Designing a helical minibinder for a TIGR02301 family protein

The surface covered by this binder is formed largely by the target's helices, where leucine, valine and aromatic side chains lie among charged ones, with loops at the edge. The target is a TIGR02301 family protein from Alphaproteobacteria, possibly a single domain of it. The binder has 63 residues and meets it with two helices and their connecting loop.

Target sequence: MRVHTAAMAVGCLLMAAPAAHAQDAKPYDEQLMRLSEILGAVHYLRELCLANDGQRWRDHMRTLIDAETASAQRKARITRSFNQGYRSYSRTYTTCTPSAQTAIERFMIEAVELTDALVEKAP

Starting binder: SKEDQDSLFVYAVARDFVAGLLEAQGMPQRYTDRARRLYRIADARYERVKRENAEEDRRLGRA

Predicted complex (target, then binder):
Amino acid sequence: MRVHTAAMAVGCLLMAAPAAHAQDAKPYDEQLMRLSEILGAVHYLRELCLANDGQRWRDHMRTLIDAETASAQRKARITRSFNQGYRSYSRTYTTCTPSAQTAIERFMIEAVELTDALVEKAP
Amino acid sequence: SKEDQDSLFVYAVARDFVAGLLEAQGMPQRYTDRARRLYRIADARYERVKRENAEEDRRLGRA
């Protein structure tokens, strides 16, 4: 007969409070997160294609994050969306091909459409 | 109020994004025109909400 006493009950401390995310939700969040992702993708693709934008797209993200007053969780979600866009396209495009240039144009068009929707969903 | 702050956020973000897209160029003319119109709308609405908040703060003595 063996006796084991190696139970570390750490799992209870991982009780996430998903309700906090629902309290921070805004009707424009889908558009906002997609716009953030597009900024990341455009930042990478335009840098790849030597558009000489400098830090413009990161500066836009900083302005967005600084204007966000709701919660640190929303700021983190915006930041993650930007990084996801950047990383997704840095794995896909390593040289400035015609398809990379087409993707830039398509993203910029989508950004205009999302901005229109964002303004429409303002309170 | 919270709605006013959400409105200011949305209009500032919208204004900043379309300004960035306009400076970068590379969109068809119809989308460039649409972005210019969006800039004017967002800027006008931002300034309206900001002005109304400032007037209310003065009325309530909050500065």

Every structure and outcome here reflects a computational prediction of the interface, with nothing measured in a laboratory. Each trial makes several substitutions in the template, the best design so far, and is compared with it.

In the first trial, the F9A, E23A and L38K substitutions greatly reduce predicted affinity. Binder Phe9 lies against target Tyr28, Leu32, Leu64, Ala67 and Glu68, whereas alanine reaches only Ala67. Lys38 forms a salt bridge with target Asp116, and position 23 gives up a marginal contact. The binder shifts, and the lost aromatic packing probably outweighs the new charge pair.

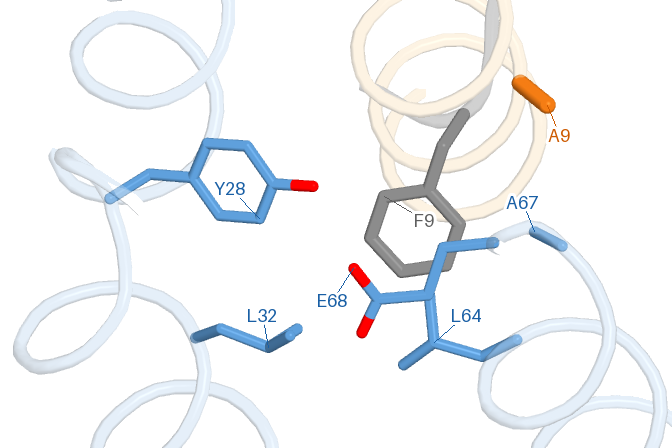
F9A near target Tyr28, Leu32 and Leu64, with the old side chain gray, the new one orange and target residues blue. Here and below, any dashes link polar atoms that lie close in one sampled model; the text follows the consensus of the predictions, so the two can differ.

The next trial introduces E3V, S7N and A24M, which sharply lower predicted affinity. Met24 extends beyond target Trp57 to Val42, Arg46 and Met108. However, Val3 lets go of target Pro123, and Asn7 lacks the serine's hydrogen bond to that residue's backbone. Loosening the start of the first helix may cost more than the methionine adds.

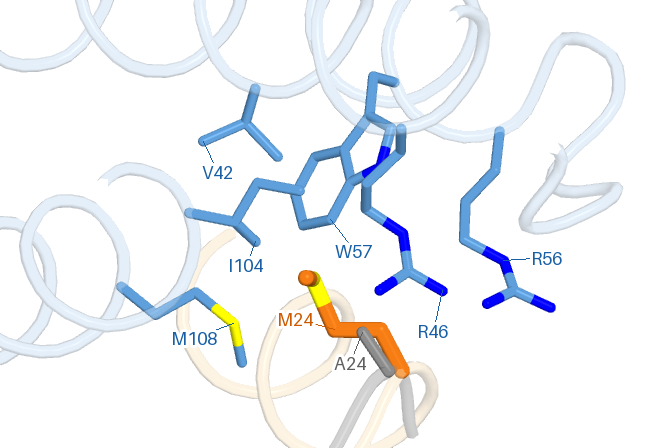
A24M beside target Val42, Arg46, Trp57 and Met108.

With Y11H, D16F and E23Q, the modelled association deteriorates markedly. His11 keeps target Val119 but loses Ala122. Binder Asp16 hydrogen-bonds to target His60, which a phenylalanine side chain cannot do, and the ring rests on Thr63 instead. Gln23 stays peripheral, so the other two substitutions are the likelier causes.

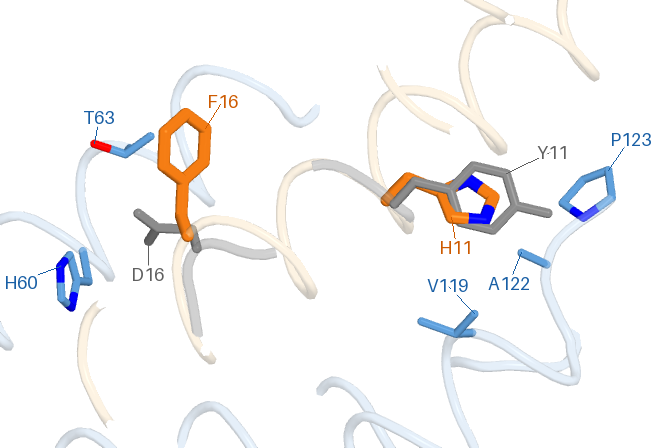
Y11H and D16F with target His60, Thr63, Val119 and Ala122.

F9L, D16N and G20E leave a much weaker binder in the prediction. Leu9 retains only target Leu64 and Glu68, and Asn16 merely grazes His60. Glu20 gains a salt bridge to target Arg56 and a hydrogen bond to His60, but binder Leu21 and Ala24 come away from Trp57. The polar gains apparently fail to repay the lost packing.

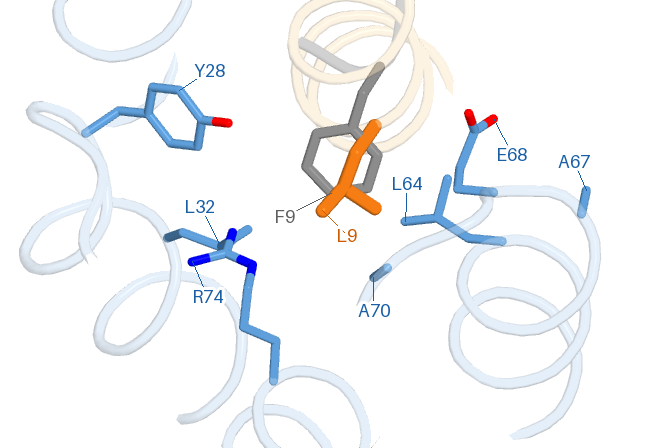
F9L among target Tyr28, Leu32, Leu64 and Glu68.

Following F9R, E23R and Q25W, computed affinity decreases steeply. Arg9 hydrogen-bonds to target Thr69 but leaves Tyr28, Leu32 and Leu64, a nonpolar patch ill suited to a charge. Trp25 settles on target Met108, while Arg23 finds no lasting partner. The bond from binder Asp16 to target His60 also disappears.

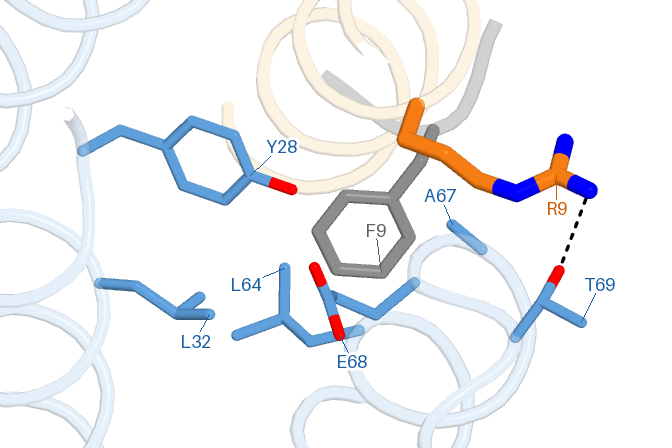
F9R with target Tyr28, Leu32, Leu64 and Thr69.

When the binder is modified by D6V, V10Y and M27V, predicted affinity falls far, and no reliable binding arrangement emerges. In the template, Asp6 pairs with target Lys26, Val10 sits against Tyr28, Leu118 and Ala122, and Met27 covers Met108 and Val112. A lost charge, a crowding ring or a shortened loop side chain could each be responsible.

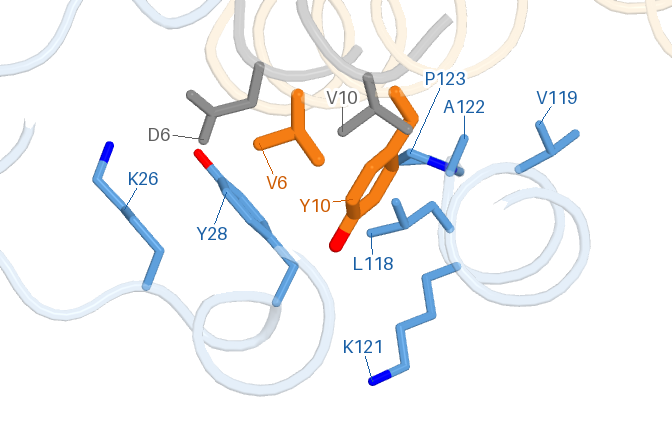
V10Y and D6V near target Lys26, Tyr28, Leu118 and Ala122.

The Q5K, F17V and L21F substitutions are roughly neutral for predicted affinity. Val17 keeps target Leu35 but loses Leu39, which the larger Phe21 picks up along with Val42, while retaining Trp57, Met108 and Ala111. Positions 17 and 21 are a helical turn apart, so added bulk at one may offset its removal at the other. Lys5 only brushes target Thr69, and the template is unchanged.

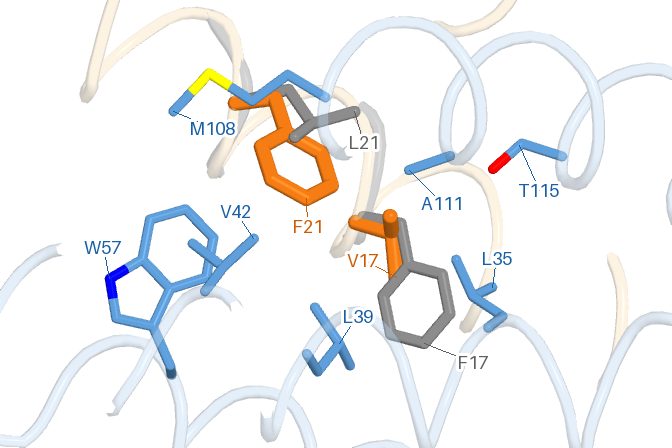
L21F and F17V against target Leu35, Leu39, Val42 and Trp57.

Next come F9K, Y11F and L38M, which lower predicted affinity considerably. Lys9 touches only target Ala67, Phe11 moves to Tyr28, Leu118 and Ala122, and Met38 trades Thr115 for Val119. As the binder shifts, its Asp6 loses the salt bridge to target Lys26. Every replacement of Phe9 so far has accompanied a large loss, suggesting that this template relies on the ring.

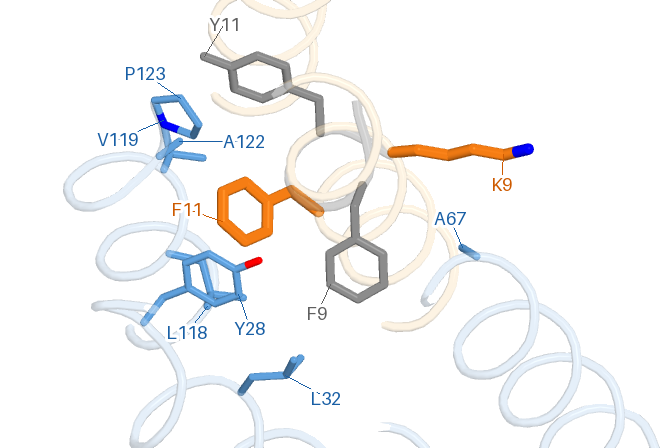
Y11F and F9K with target Tyr28, Leu32, Ala67, Leu118 and Ala122.

With E3N, D16R and L21K, the predicted association worsens greatly, and the binder cannot be placed with confidence. The template's Leu21 lies against target Trp57, Met108 and Ala111, where burying a lysine should be costly. The other substitutions replace side chains that contact target Pro123 and His60, so they may contribute too.

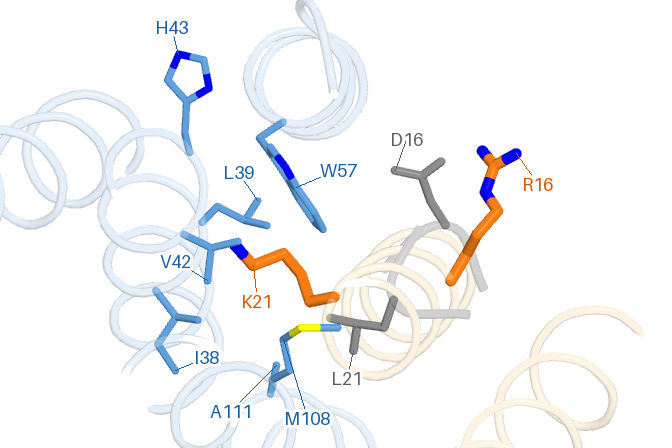
L21K and D16R, laid onto the template's pose, near target Leu39, Trp57, Met108 and Ala111.

E3R, L38F and R45Q leave a binder expected to be much weaker. Arg3 still meets target Pro123, Phe38 exchanges Thr115 for Val112, and Gln45 drops a faint contact with Val119. Binder Met27 and Tyr31 lose target Val112, perhaps displaced by the ring, and binder Lys2 nears the like-charged target Lys26. These modest changes do not fully explain so large a loss.

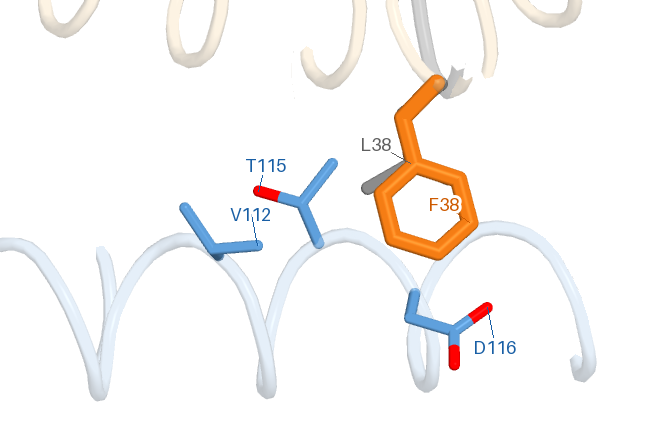
L38F beside target Val112, Thr115 and Asp116.

After E3D, Y11F and L38K, modelled affinity decreases sharply. Asp3 leaves target Pro123, and Lys38 touches Asp116 without a salt bridge and loses Thr115. Phe11 again moves to target Tyr28, Leu118 and Ala122 as the binder shifts, and the pairing of binder Asp6 with target Lys26 breaks. The new position seemingly offers too little in return.

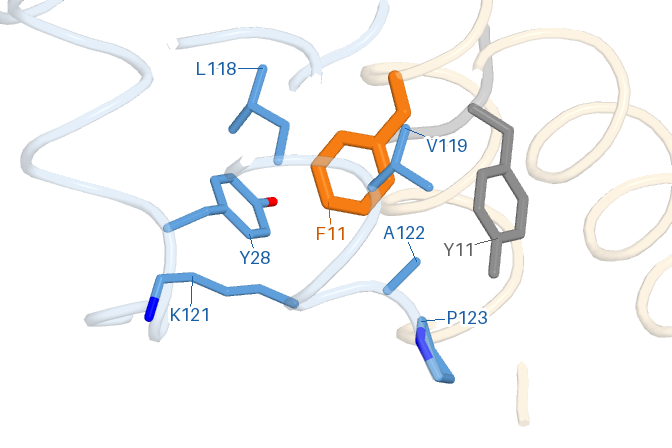
Y11F near target Tyr28, Leu118, Val119 and Ala122.

The binder next receives V10L, R15I and G20Q, and its predicted affinity rises. It shifts so that Leu10 lies on target Leu64, Ala67 and Glu68, formerly covered by Phe9, while binder Tyr11 takes over the site left by Val10. Ile15 packs against target Thr115, where arginine had no steady partner. Gln20 reaches target Trp57 and hydrogen-bonds to Arg56 and His60, which glycine scarcely approached. This shift also breaks the Asp6 salt bridge, but the new contacts plausibly compensate. All three substitutions enter the template.

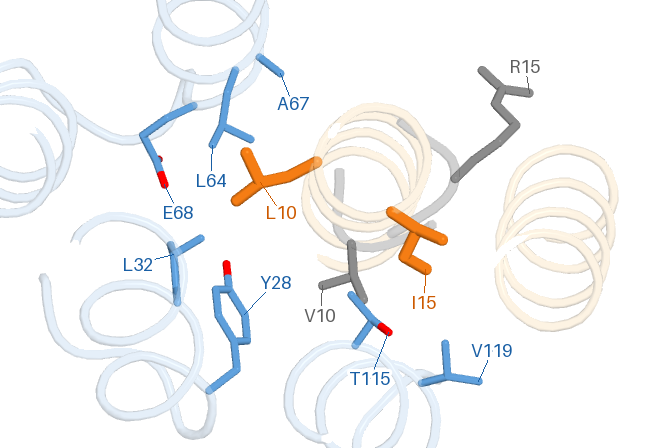
V10L and R15I with target Leu64, Ala67, Glu68 and Thr115.

The Y11L, Q20N and A42V substitutions enhance predicted affinity further. Leu11 holds the same target residues as tyrosine, namely Tyr28, Leu118 and Ala122, and may fit them more comfortably. Val42 on the binder's second helix reaches target Val119, adding nonpolar contact that alanine lacked. Asn20 stays on target Trp57 and His60 but gives up the hydrogen bonds. This variant becomes the template.

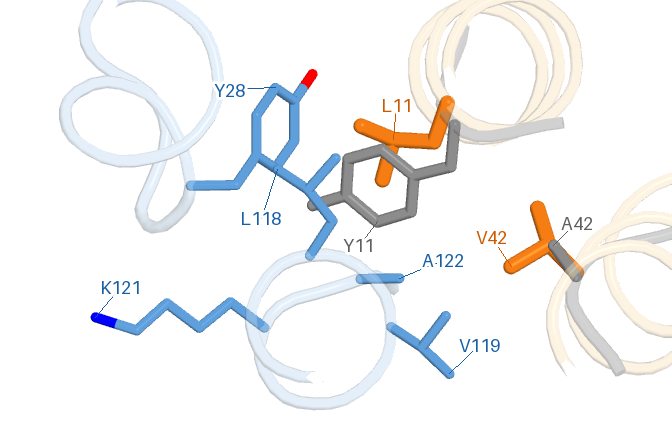
Y11L and A42V near target Tyr28, Leu118, Val119 and Ala122.

Introducing F9P, I15L and F17L lowers predicted affinity. Phe9 now touches only target Ala67, but proline loses even that and may distort the helix, as binder Ser7 parts from target Tyr28. Leu17 keeps target His60 and gains Leu64, yet abandons Leu39, Trp57 and Met61. Leu15 adds target Val119, evidently without making up the difference.

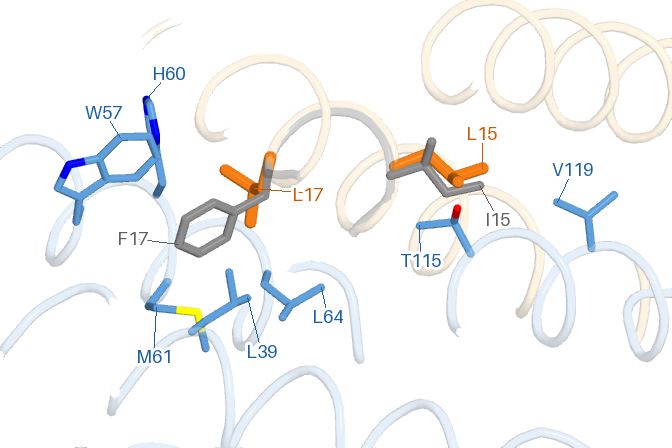
F17L and I15L with target Leu39, Trp57, Met61, Thr115 and Val119.

With L8P, L21G and R45Y, the computed association deteriorates badly. Binder Leu21 fills the space among target Val42, Arg46, Trp57 and Met108, which glycine leaves nearly empty. Pro8 loses target Pro123, and Tyr45 lacks the arginine's hydrogen bond to the Val119 backbone. Proline and glycine also tend to destabilize helices, so folding may suffer along with packing.

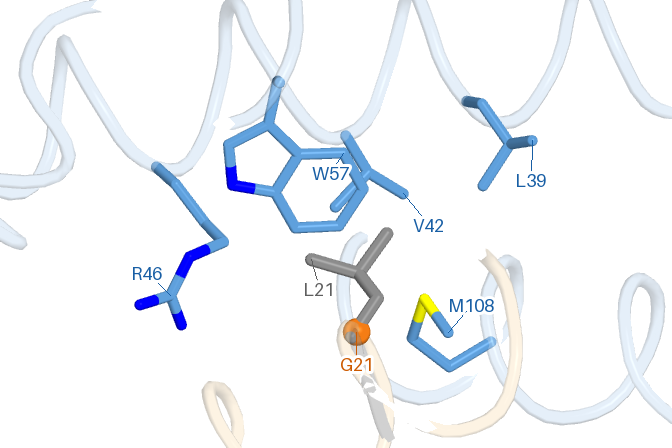
L21G facing target Val42, Arg46, Trp57 and Met108.

D4I, L11Q and V13E leave a weaker binder by prediction. Ile4 keeps the contact with target Pro123, but Gln11 loses Leu118, and Glu13 retains Ala67 while losing Thr63 and Leu64. Both put polar groups against largely hydrophobic surface, the likely source of the decline.

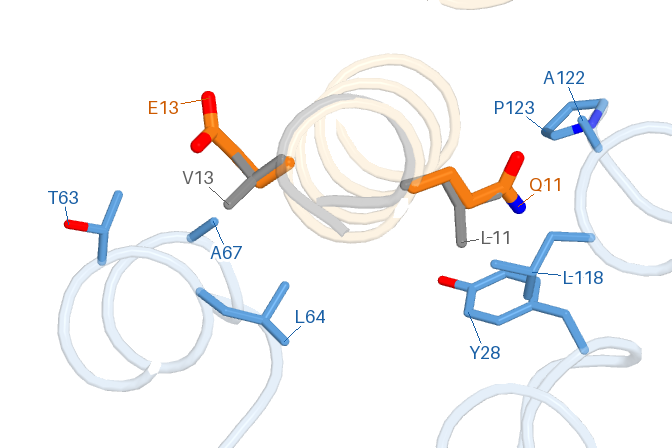
L11Q and V13E near target Tyr28, Thr63, Leu64 and Leu118.

Following N20Q, D33A and V49A, predicted affinity is about maintained, and the template stays. Gln20 restores the hydrogen bonds to target Arg56 and His60, while binder positions 33 and 49 have no steady contact before or after. Those bonds therefore seem to add little, perhaps because water competes for them, and the earlier gain more likely came from Y11L or A42V.

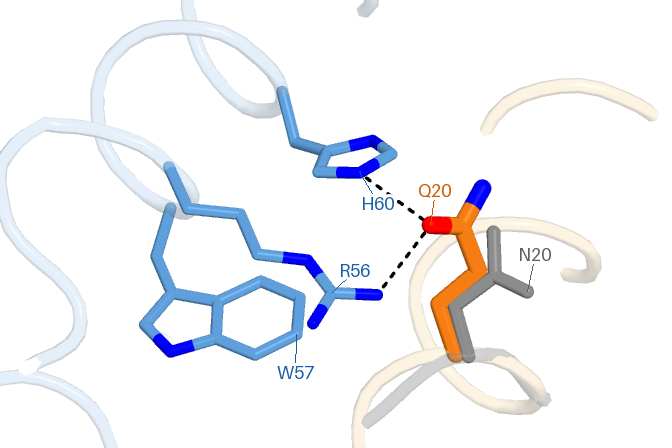
N20Q beside target Arg56, Trp57 and His60.

When D4Y, L11F and R34V are made, predicted affinity falls steeply. Tyr4 loses target Pro123, and Phe11 moves off Tyr28 and Leu118 toward Val119. Val34 cannot form the arginine's salt bridge with target Asp116 and only grazes Val112, which binder Tyr31 also loses. Both helices appear to loosen their hold.

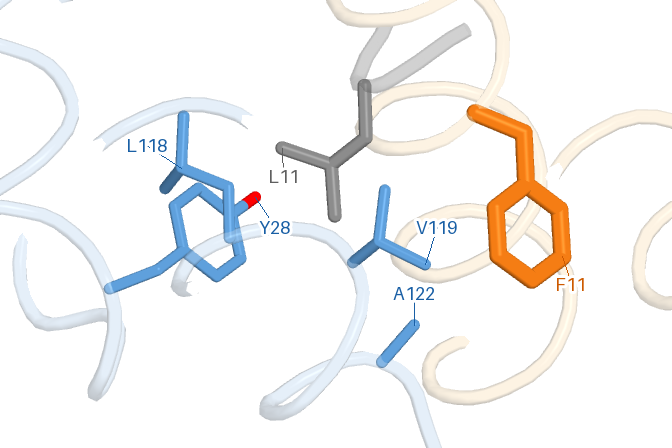
L11F with target Tyr28, Leu118, Val119 and Ala122.

The best design overall is thus the one from the thirteenth trial, carrying V10L, Y11L, R15I, G20N and A42V relative to the start. It is predicted to bind far better than the starting design, with a confidently modelled interface.

Final binder: SKEDQDSLFLLAVAIDFVANLLEAQGMPQRYTDRARRLYRIVDARYERVKRENAEEDRRLGRA

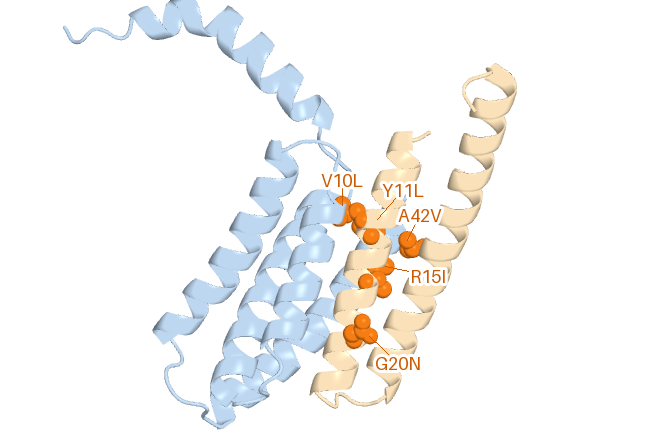
The final complex, with the target pale blue, the binder pale orange and side chains that differ from the start as orange spheres.

For this target, the predictions favor a hydrophobic face along the binder's first helix. Phe17 and Leu21 cover the region around target Leu39, Trp57 and Met108, Leu11 meets Tyr28, Leu118 and Ala122, and Leu10 and Val13 flank Ala67. Ile15 on target Thr115 and a small amide at position 20, beside Trp57 and His60, extend this face. On the second helix, the favored design has aliphatic Leu38 and Val42 against target Val119, with Arg34 paired to Asp116 and Arg45 bonded to the Val119 backbone.

The predictions disfavor variants that remove Phe9, put charge or glycine at position 21, place polar groups at 11 or 13, or insert proline into the first helix. Because substitutions come in groups, these preferences remain inferences, but new polar contacts repeatedly fail to rescue designs that give up nonpolar packing.